# Substitutions in a nanobody directed at a HicA family toxin

The surface covered by this nanobody lay mainly on two helical stretches of its target, a type II toxin-antitoxin system HicA family toxin from Nitrosomonadales. Leucines and alanines formed a nonpolar patch there, bordered by charged side chains. All structures and binding outcomes described here came from computation, not experiment.

Target sequence: MKYCSCKEINALVKALVREGWSFCRGGKHGKLLEPSGKIVLTVPSSPSDHRAFLNFKRDVRHVLSSLAM

Starting nanobody sequence: QVQLVETGGGLVQAGGSLRLSCATSGFTSDFLSMGWYRQAPGKERELVASIISGGITNYADSVKGRFTISRDNAKNTISLEMNSLKPDDTAVYYCNINDLDRPIEENWGQGTQVTVSS

This is the structural model for those sequences.
């Protein structure tokens, strides 16, 4: 399943879904929900800016750090 | 270049135990997750157990309570302790690392066969 036109973001979302995260599409953007159901990430569909991957990676790392507390 | 080498597979009777080990080398960036997947003949590869960055562990429902994943950072190894094995656990087991910085590169080992006889 394709989650994002950015290859790097798509690969991260694929990995997270394999690990038990849930993906659903609402409106223009996808949503990723971590397994405990506490935190939602927005997944851009067709980002045009190379910085999109860096921003998404930061967001993922932030969620993972929050869950480890 | 990430390298993953699985060991510890073999033939075991139902109810028995095995310990799989994965030697990891060549990665220097933070990871998203590390873990074990398995693939039985005619089936798709499925998650068995993983360690997510930050230390949270995740298990497939079918192995919960029987399998334990652990990581030894000093030795760069990921282990899967498998207890109360069932014939349905028969599969090739693969070690996997998902690199947060280089997510397109899929990092899988060659696999190790686990066969559980009745």
């Amino acid at each position: 399943m394709k989650y994002c036109s950015c290859k790097e973001i798509n690969a991260l979302v694929k990995a997270l879904v394999r690990e038990g995260w849930s993906f659903c599409r609402g409106g223009k953007h996808g949503k990723l929900l971590e397994p405990s159901g506490k935190i939602v990430l927005t997944v851009p569909s067709s980002p045009s800016d190379h910085r999109a991957f860096l921003n998404f990676k930061r967001d993922v790392r932030h969620v993972l750090s929050s869950l480890a507390m | 270049q990430v390298q993953l080498v699985e060991t510890g597979g073999g033939l075991v009777q139902a109810g028995g135990s095995l310990r799989l080990s994965c030697a990891t080398s060549g990665f220097t960036s933070d990871f998203l997750s590390m873990g074990w997947y398995r693939q039985a003949p005619g089936k798709e590869r499925e998650l068995v157990a993983s360690i997510i960055s930050g230390g949270i562990t995740n298990y497939a429902d079918s192995v919960k309570g029987r399998f334990t994943i652990s990581r030894d950072n000093a030795k760069n190894t990921i282990s899967l302790e498998m207890n109360s094995l069932k014939p349905d656990d028969t599969a090739v087991y693969y070690c996997n690392i998902n690199d947060l910085d280089r997510p397109i590169e899929e990092n899988w080992g060659q696999g190790t066969q686990v066969t559980v006889s009745s």

Residues are numbered sequentially along each chain, not by an antibody convention. The binder met the target through its three variable loops, CDR1, CDR2 and CDR3, and part of its framework. Each step was made on, and compared with, the best design so far.

## Step 1: S33V/I52K/I56V/D101V

In the binder, S33 of CDR1 hydrogen-bonded to target E19, I52 and I56 of CDR2 covered target L64, L67 and A68, and D101 of CDR3 formed a salt bridge with target K57. Predicted affinity after S33V/I52K/I56V/D101V was greatly reduced. The variant could not be placed reliably on the target. Removing polar partners and putting a charge beside a leucine could both have contributed.

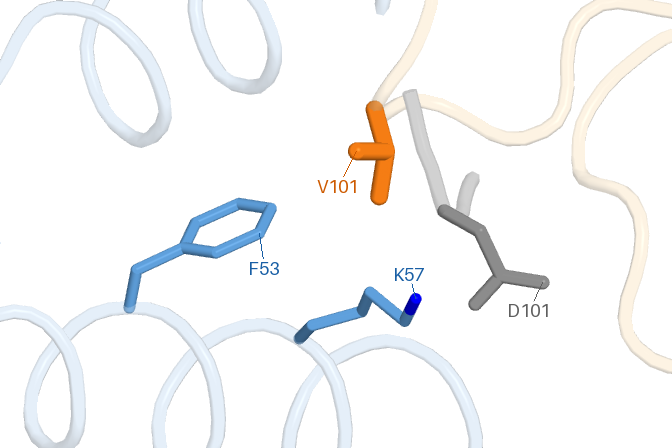
D101V near target F53 and K57, with the old side chain gray, the new one orange and target residues blue, as in all close-ups. Only one of the repeated predictions is pictured each time, with dashes for its possible hydrogen bonds; the text counts only contacts that most of the models share.

## Step 2: L100E

L100 in CDR3 rested against target L12, K57 and R61. When L100E was introduced, the modelled complex was far weaker, and its geometry was uncertain. Although the nearby positive charges might seem to invite glutamate, the site probably needed a side chain able to cover nonpolar surface.

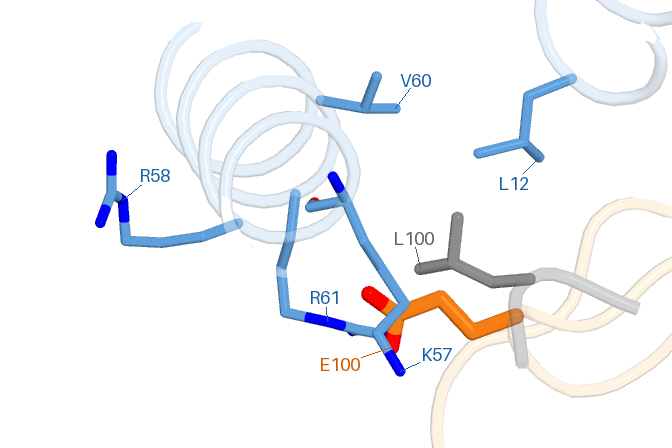
L100E laid onto the earlier design's pose, with target L12, K57, R58, V60 and R61.

## Step 3: S33Y

The small hydroxyl side chain of binder S33 lay against target E19 and hydrogen-bonded to it. With S33Y, the binder ended up binding worse in the prediction. No dependable binding arrangement emerged. Tyrosine also carries a hydroxyl, but its ring probably took up too much room.

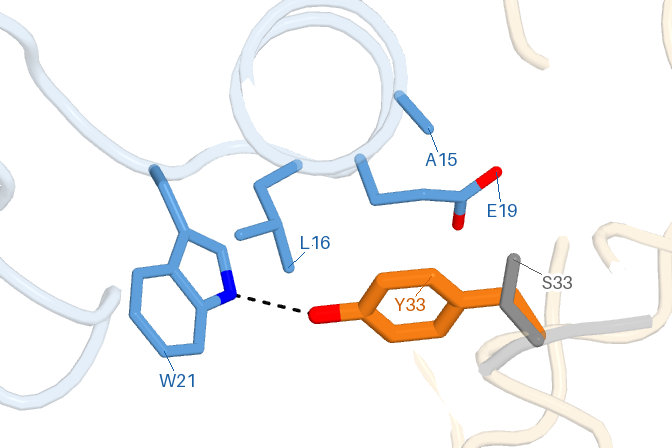
S33Y with target A15, L16, E19 and W21.

## Step 4: D30E/L32M/S33K/D101E

In CDR1, D30 paired with target R61, L32 touched L16 and S33 bonded to E19; in CDR3, D101 paired with K57. Compared with the best design so far, D30E/L32M/S33K/D101E produced much looser predicted binding, with no trustworthy placement. Both acids kept their charge and lysine could in principle pair with E19, so the longer side chains may have fitted poorly. No single substitution could be blamed.

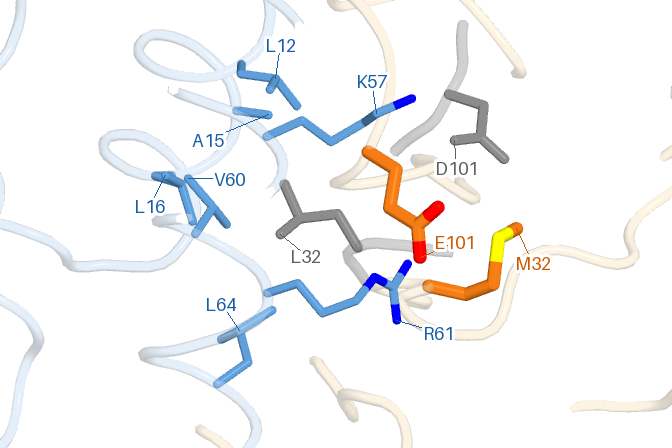
D101E and L32M laid onto the earlier design's pose, with target L12, A15, L16, K57, V60, R61 and L64.

## Step 5: D101W

Binder D101 supplied the negative partner for target K57. After D101W, the binder showed a large loss in predicted affinity, and its position on the target was unresolved. Losing the salt bridge, adding a bulky ring, or both were the likely causes.

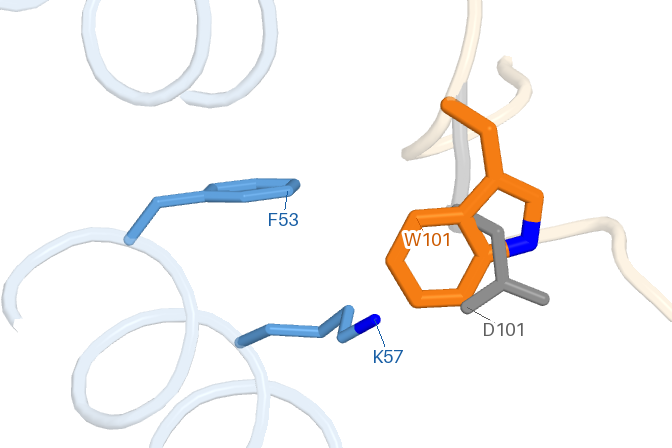
D101W laid onto the earlier design's pose, with target F53 and K57.

## Step 6: S53L/L100W

S53 in CDR2 only grazed target L64, while L100 in CDR3 contacted L12, K57 and R61. Predicted affinity after S53L/L100W was improved, and both substitutions were carried forward.

W100 spread across target L12, L16, V60 and L64, whereas L53 merely brushed R61. Binder F31 settled against target K57, V60 and R61, while the D30 salt bridge, the L32 contact with L16 and the hydrogen bond from framework Y37 to E19 disappeared. Better coverage of the nonpolar patch plausibly explained the gain, although neither substitution was tested alone.

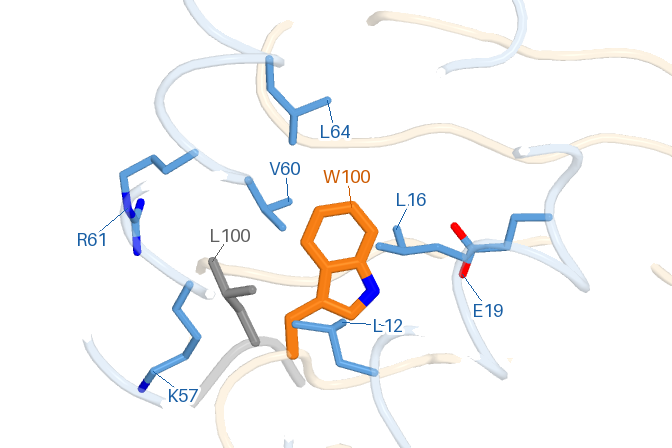
L100W with target L12, L16, E19, K57, V60, R61 and L64.

## Step 7: S33N

Binder S33 still hydrogen-bonded to target E19. When S33N was introduced, the complex was predicted to be weaker. Asparagine kept the bond and also lay against E19, so the contacts did not explain the loss. As with tyrosine, a side chain larger than serine may have been hard to accommodate.

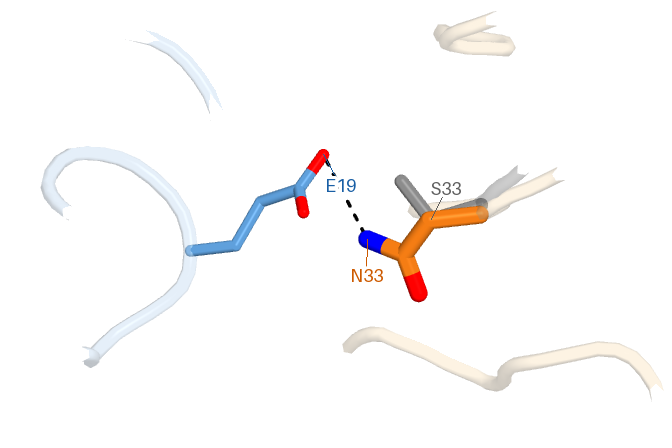
S33N with target E19.

## Step 8: S33V/I52F/N98R/W100F

Binder S33 bonded to target E19, I52 touched L64, and W100 covered the nonpolar patch. N98 in CDR3 contacted A15 and bonded to R18 and E19. With S33V/I52F/N98R/W100F, the binder was expected to bind worse.

V33 hardly reached E19, F100 no longer touched L64, and R98 brought a positive charge close to target R18. F52 added contacts with L16 and E19, and binder D30 and Y37 made polar contacts, but these apparently did not offset the lost bonds and possible repulsion.

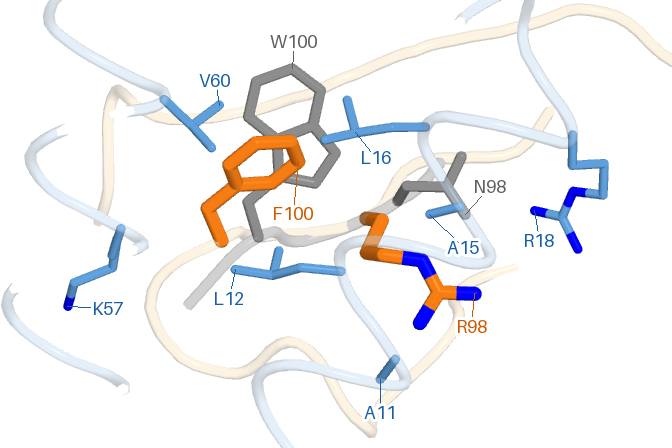
W100F and N98R with target A11, L12, A15, L16, R18, K57 and V60.

## Step 9: F31W

F31 in CDR1 lay against target K57, V60 and R61. F31W produced roughly equivalent predicted binding and was not retained. W31 touched only R61. Binder N98 lost its hydrogen bonds, while Y37 and S50 gained bonds to the target backbone, changes that may have balanced out.

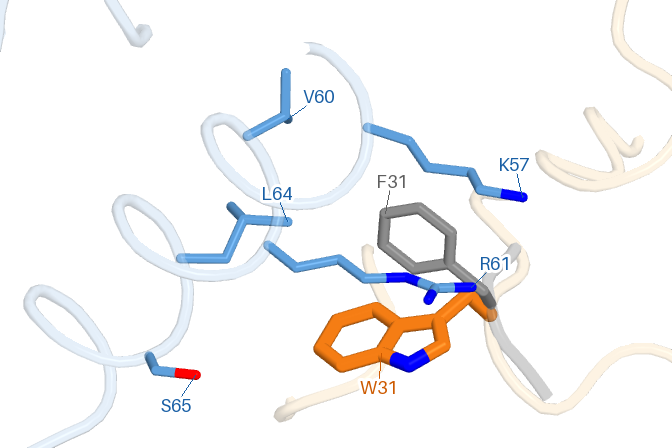
F31W with target K57, V60, R61, L64 and S65.

## Step 10: F31P

The ring of binder F31 covered target V60 and parts of K57 and R61. After F31P, the binder showed a loss in computed affinity. P31 made no lasting target contact, and binder W100 lost touch with L16, although L32 gained it. Proline may have cost both aromatic surface and a favorable loop shape.

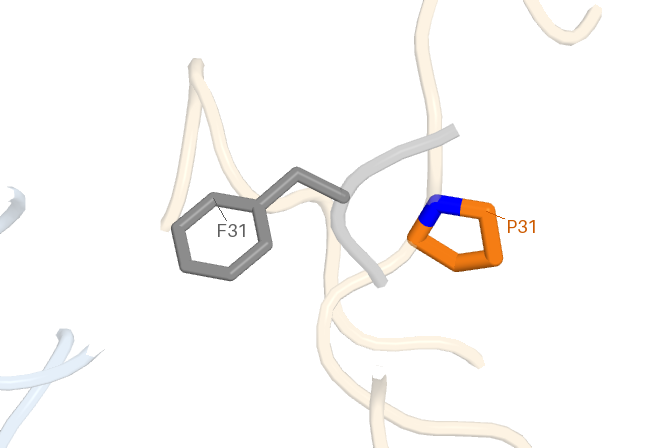
F31P with the old binder laid onto the new pose, and no target residue close enough to be drawn.

## Step 11: D30R

D30 in CDR1 had made no persistent target contact since step 6. Predicted affinity after D30R was improved, and the substitution was kept.

R30 sat near target R61, a pairing of like charges that could not itself explain the gain. Binder F31 lost its contacts, while L32 regained L16, S33 lay against E19 and Y37 again bonded to E19. The benefit may have come indirectly, through a repositioning of CDR1.

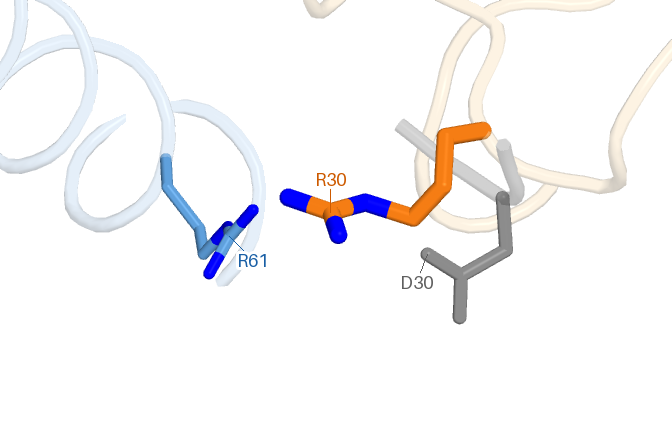
D30R with target R61.

## Step 12: G54D

G54 in CDR2 only skimmed target A68. When G54D was introduced, the modelled complex was weaker. D54 formed a salt bridge with target R61 and a hydrogen bond with S65, so its own contacts did not account for the result. Glycine permits backbone angles that other residues resist, and the loop may have needed that freedom.

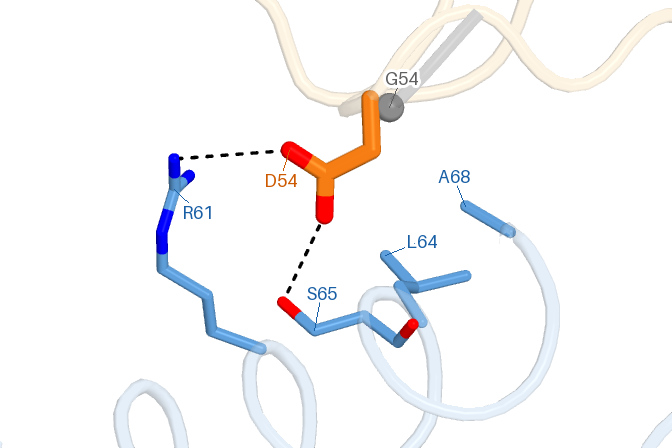
G54D with target R61, L64, S65 and A68.

## Step 13: S50G/L53V/I56L/N58I

In CDR2, S50 bonded to target E19 and N58 to its backbone, while L53 touched L64 and I56 covered L67 and A68. With S50G/L53V/I56L/N58I, the binder ended up binding far worse in the prediction and had no well-defined position. Removing the side-chain hydrogen bonds to E19 was a plausible cause, though the nonpolar exchanges could also have mattered.

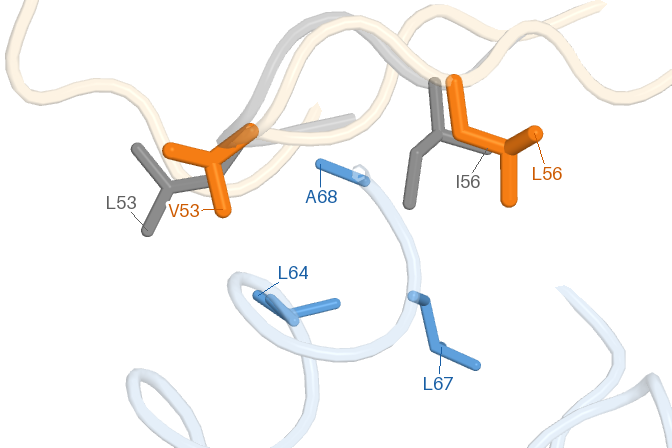
I56L and L53V laid onto the earlier design's pose, with target L64, L67 and A68.

## Step 14: S50N/I52M/N98F/P103I

Binder S50 bonded to target E19, I52 touched L64, and N98 contacted A15 and R18. P103 in CDR3 nestled among E8, A11, L12 and F53. S50N/I52M/N98F/P103I produced much looser predicted binding, without a credible model of the complex. Added bulk or loss of proline's rigidity might have disturbed the fit, but the effects could not be separated.

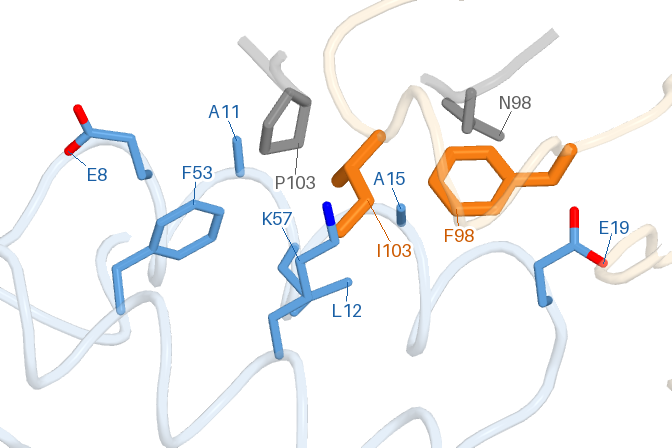
P103I and N98F with target E8, A11, L12, A15, E19, F53 and K57.

## Step 15: R30Y/L32K/S50K/I56T

Binder R30 lay near target R61, L32 touched L12 and L16, S50 bonded to E19, and I56 covered L67 and A68. After R30Y/L32K/S50K/I56T, the binder showed a steep loss in predicted affinity and could not be positioned with confidence. Placing charged or polar groups against target leucines was one likely contributor.

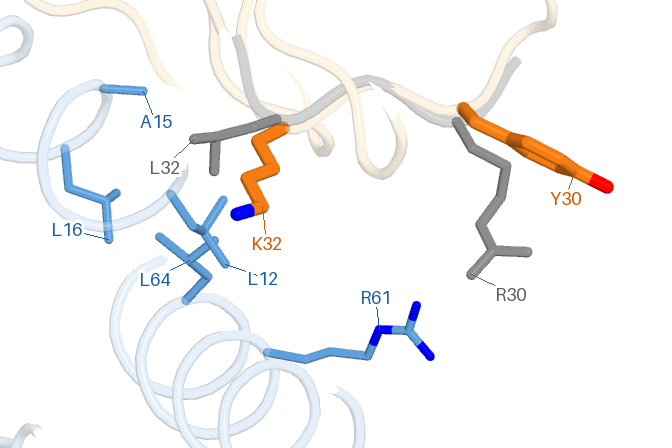
R30Y and L32K laid onto the earlier design's pose, with target L12, A15, L16, R61 and L64.

## Step 16: N98V

Binder N98 touched target A15 and hydrogen-bonded to R18. Predicted affinity after N98V was essentially unchanged, and N98 stayed. Valine preserved the A15 contact without the bond, suggesting that the bond was dispensable. Around target E19, bonds from binder S33 and Y37 gave way to contacts from I52 and N58.

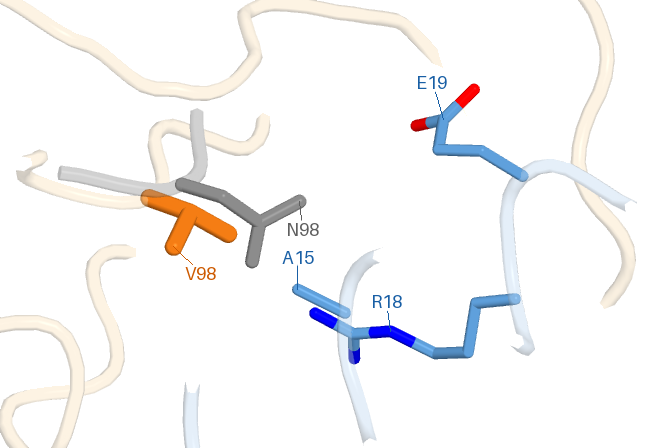
N98V with target A15, R18 and E19.

## Step 17: I52T/N98Q/W100Y/I104T

Binder I52 touched target L64, and N98 contacted A15 and R18. W100 now lay against L12, K57, V60 and R61, and I104 in CDR3 against K7 and E8. When I52T/N98Q/W100Y/I104T was introduced, the predicted complex was tighter, and all four substitutions were carried forward.

Y100 covered target L12, L16 and L64 and hydrogen-bonded to E19. Q98 preserved the asparagine's contacts, T52 only brushed L64, and T104 touched A11. Binder F31 returned to K57, V60 and R61, while L32 left L16 and Y37 lost its bond to E19. Tyrosine's combination of ring and hydroxyl plausibly helped, but its contribution was not isolated.

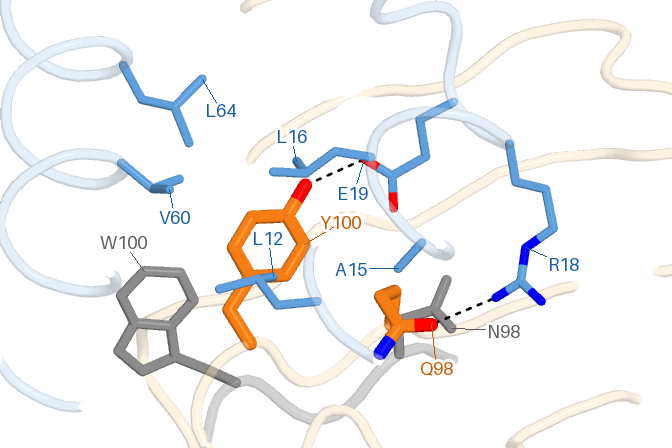
W100Y and N98Q with target L12, A15, L16, R18, E19, V60 and L64.

## Step 18: D101Y

Binder D101 had retained its salt bridge with target K57. With D101Y, the binder was predicted to bind far worse, and no reliable arrangement was found. As with tryptophan, a large neutral ring apparently could not stand in for the short acid.

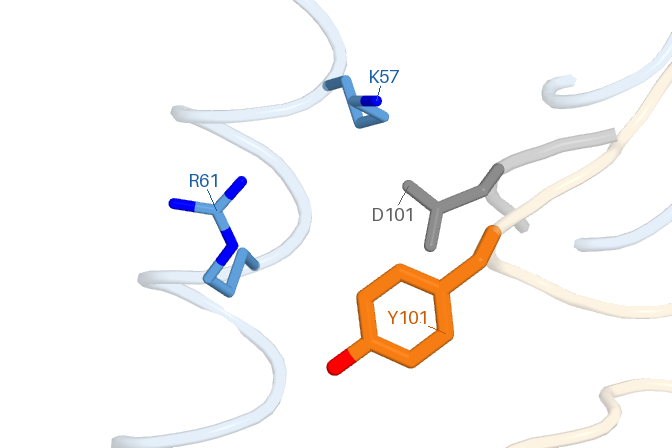
D101Y with target K57 and R61.

## What the predictions favored against this target

The best design overall came from step 17 and differed from the start by D30R/I52T/S53L/N98Q/L100Y/I104T. Its predicted binding was far better than that of the starting nanobody, and its interface was modelled with confidence.

Final nanobody sequence: QVQLVETGGGLVQAGGSLRLSCATSGFTSRFLSMGWYRQAPGKERELVASITLGGITNYADSVKGRFTISRDNAKNTISLEMNSLKPDDTAVYYCNIQDYDRPTEENWGQGTQVTVSS

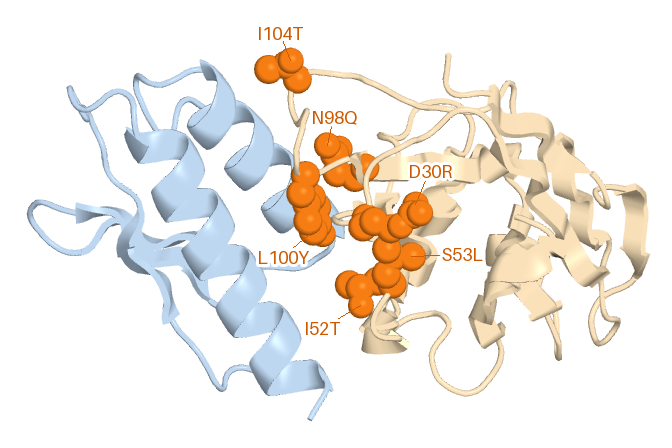
The final complex, with the target pale blue, the binder pale orange and side chains that differ from the start shown as orange spheres.

The predictions favored nonpolar cover for the target's helices. The better designs had an aromatic residue at binder position 100, finally a tyrosine spanning target L12, L16 and L64 and bonding to E19. An aromatic residue also suited binder position 31, beside target K57, V60 and R61. Binder I56 covered target L64, L67 and A68, and P103 fitted against E8, A11, L12 and F53, though neither was varied alone.

At the charged border, the predictions favored aspartate at binder position 101 for target K57 and a small serine at 33 for E19, supported by binder N58 and framework L47. Target R18 was met by binder Q98, E106, Y37 and W108, although position 98 also tolerated valine. Arginine was preferred to aspartate at binder position 30, probably for indirect reasons.

The substitutions to avoid, by these predictions, were glutamate at binder position 100, large rings at 101, larger side chains at 33, proline at 31 and aspartate in place of G54. A new salt bridge did not by itself ensure better predicted binding.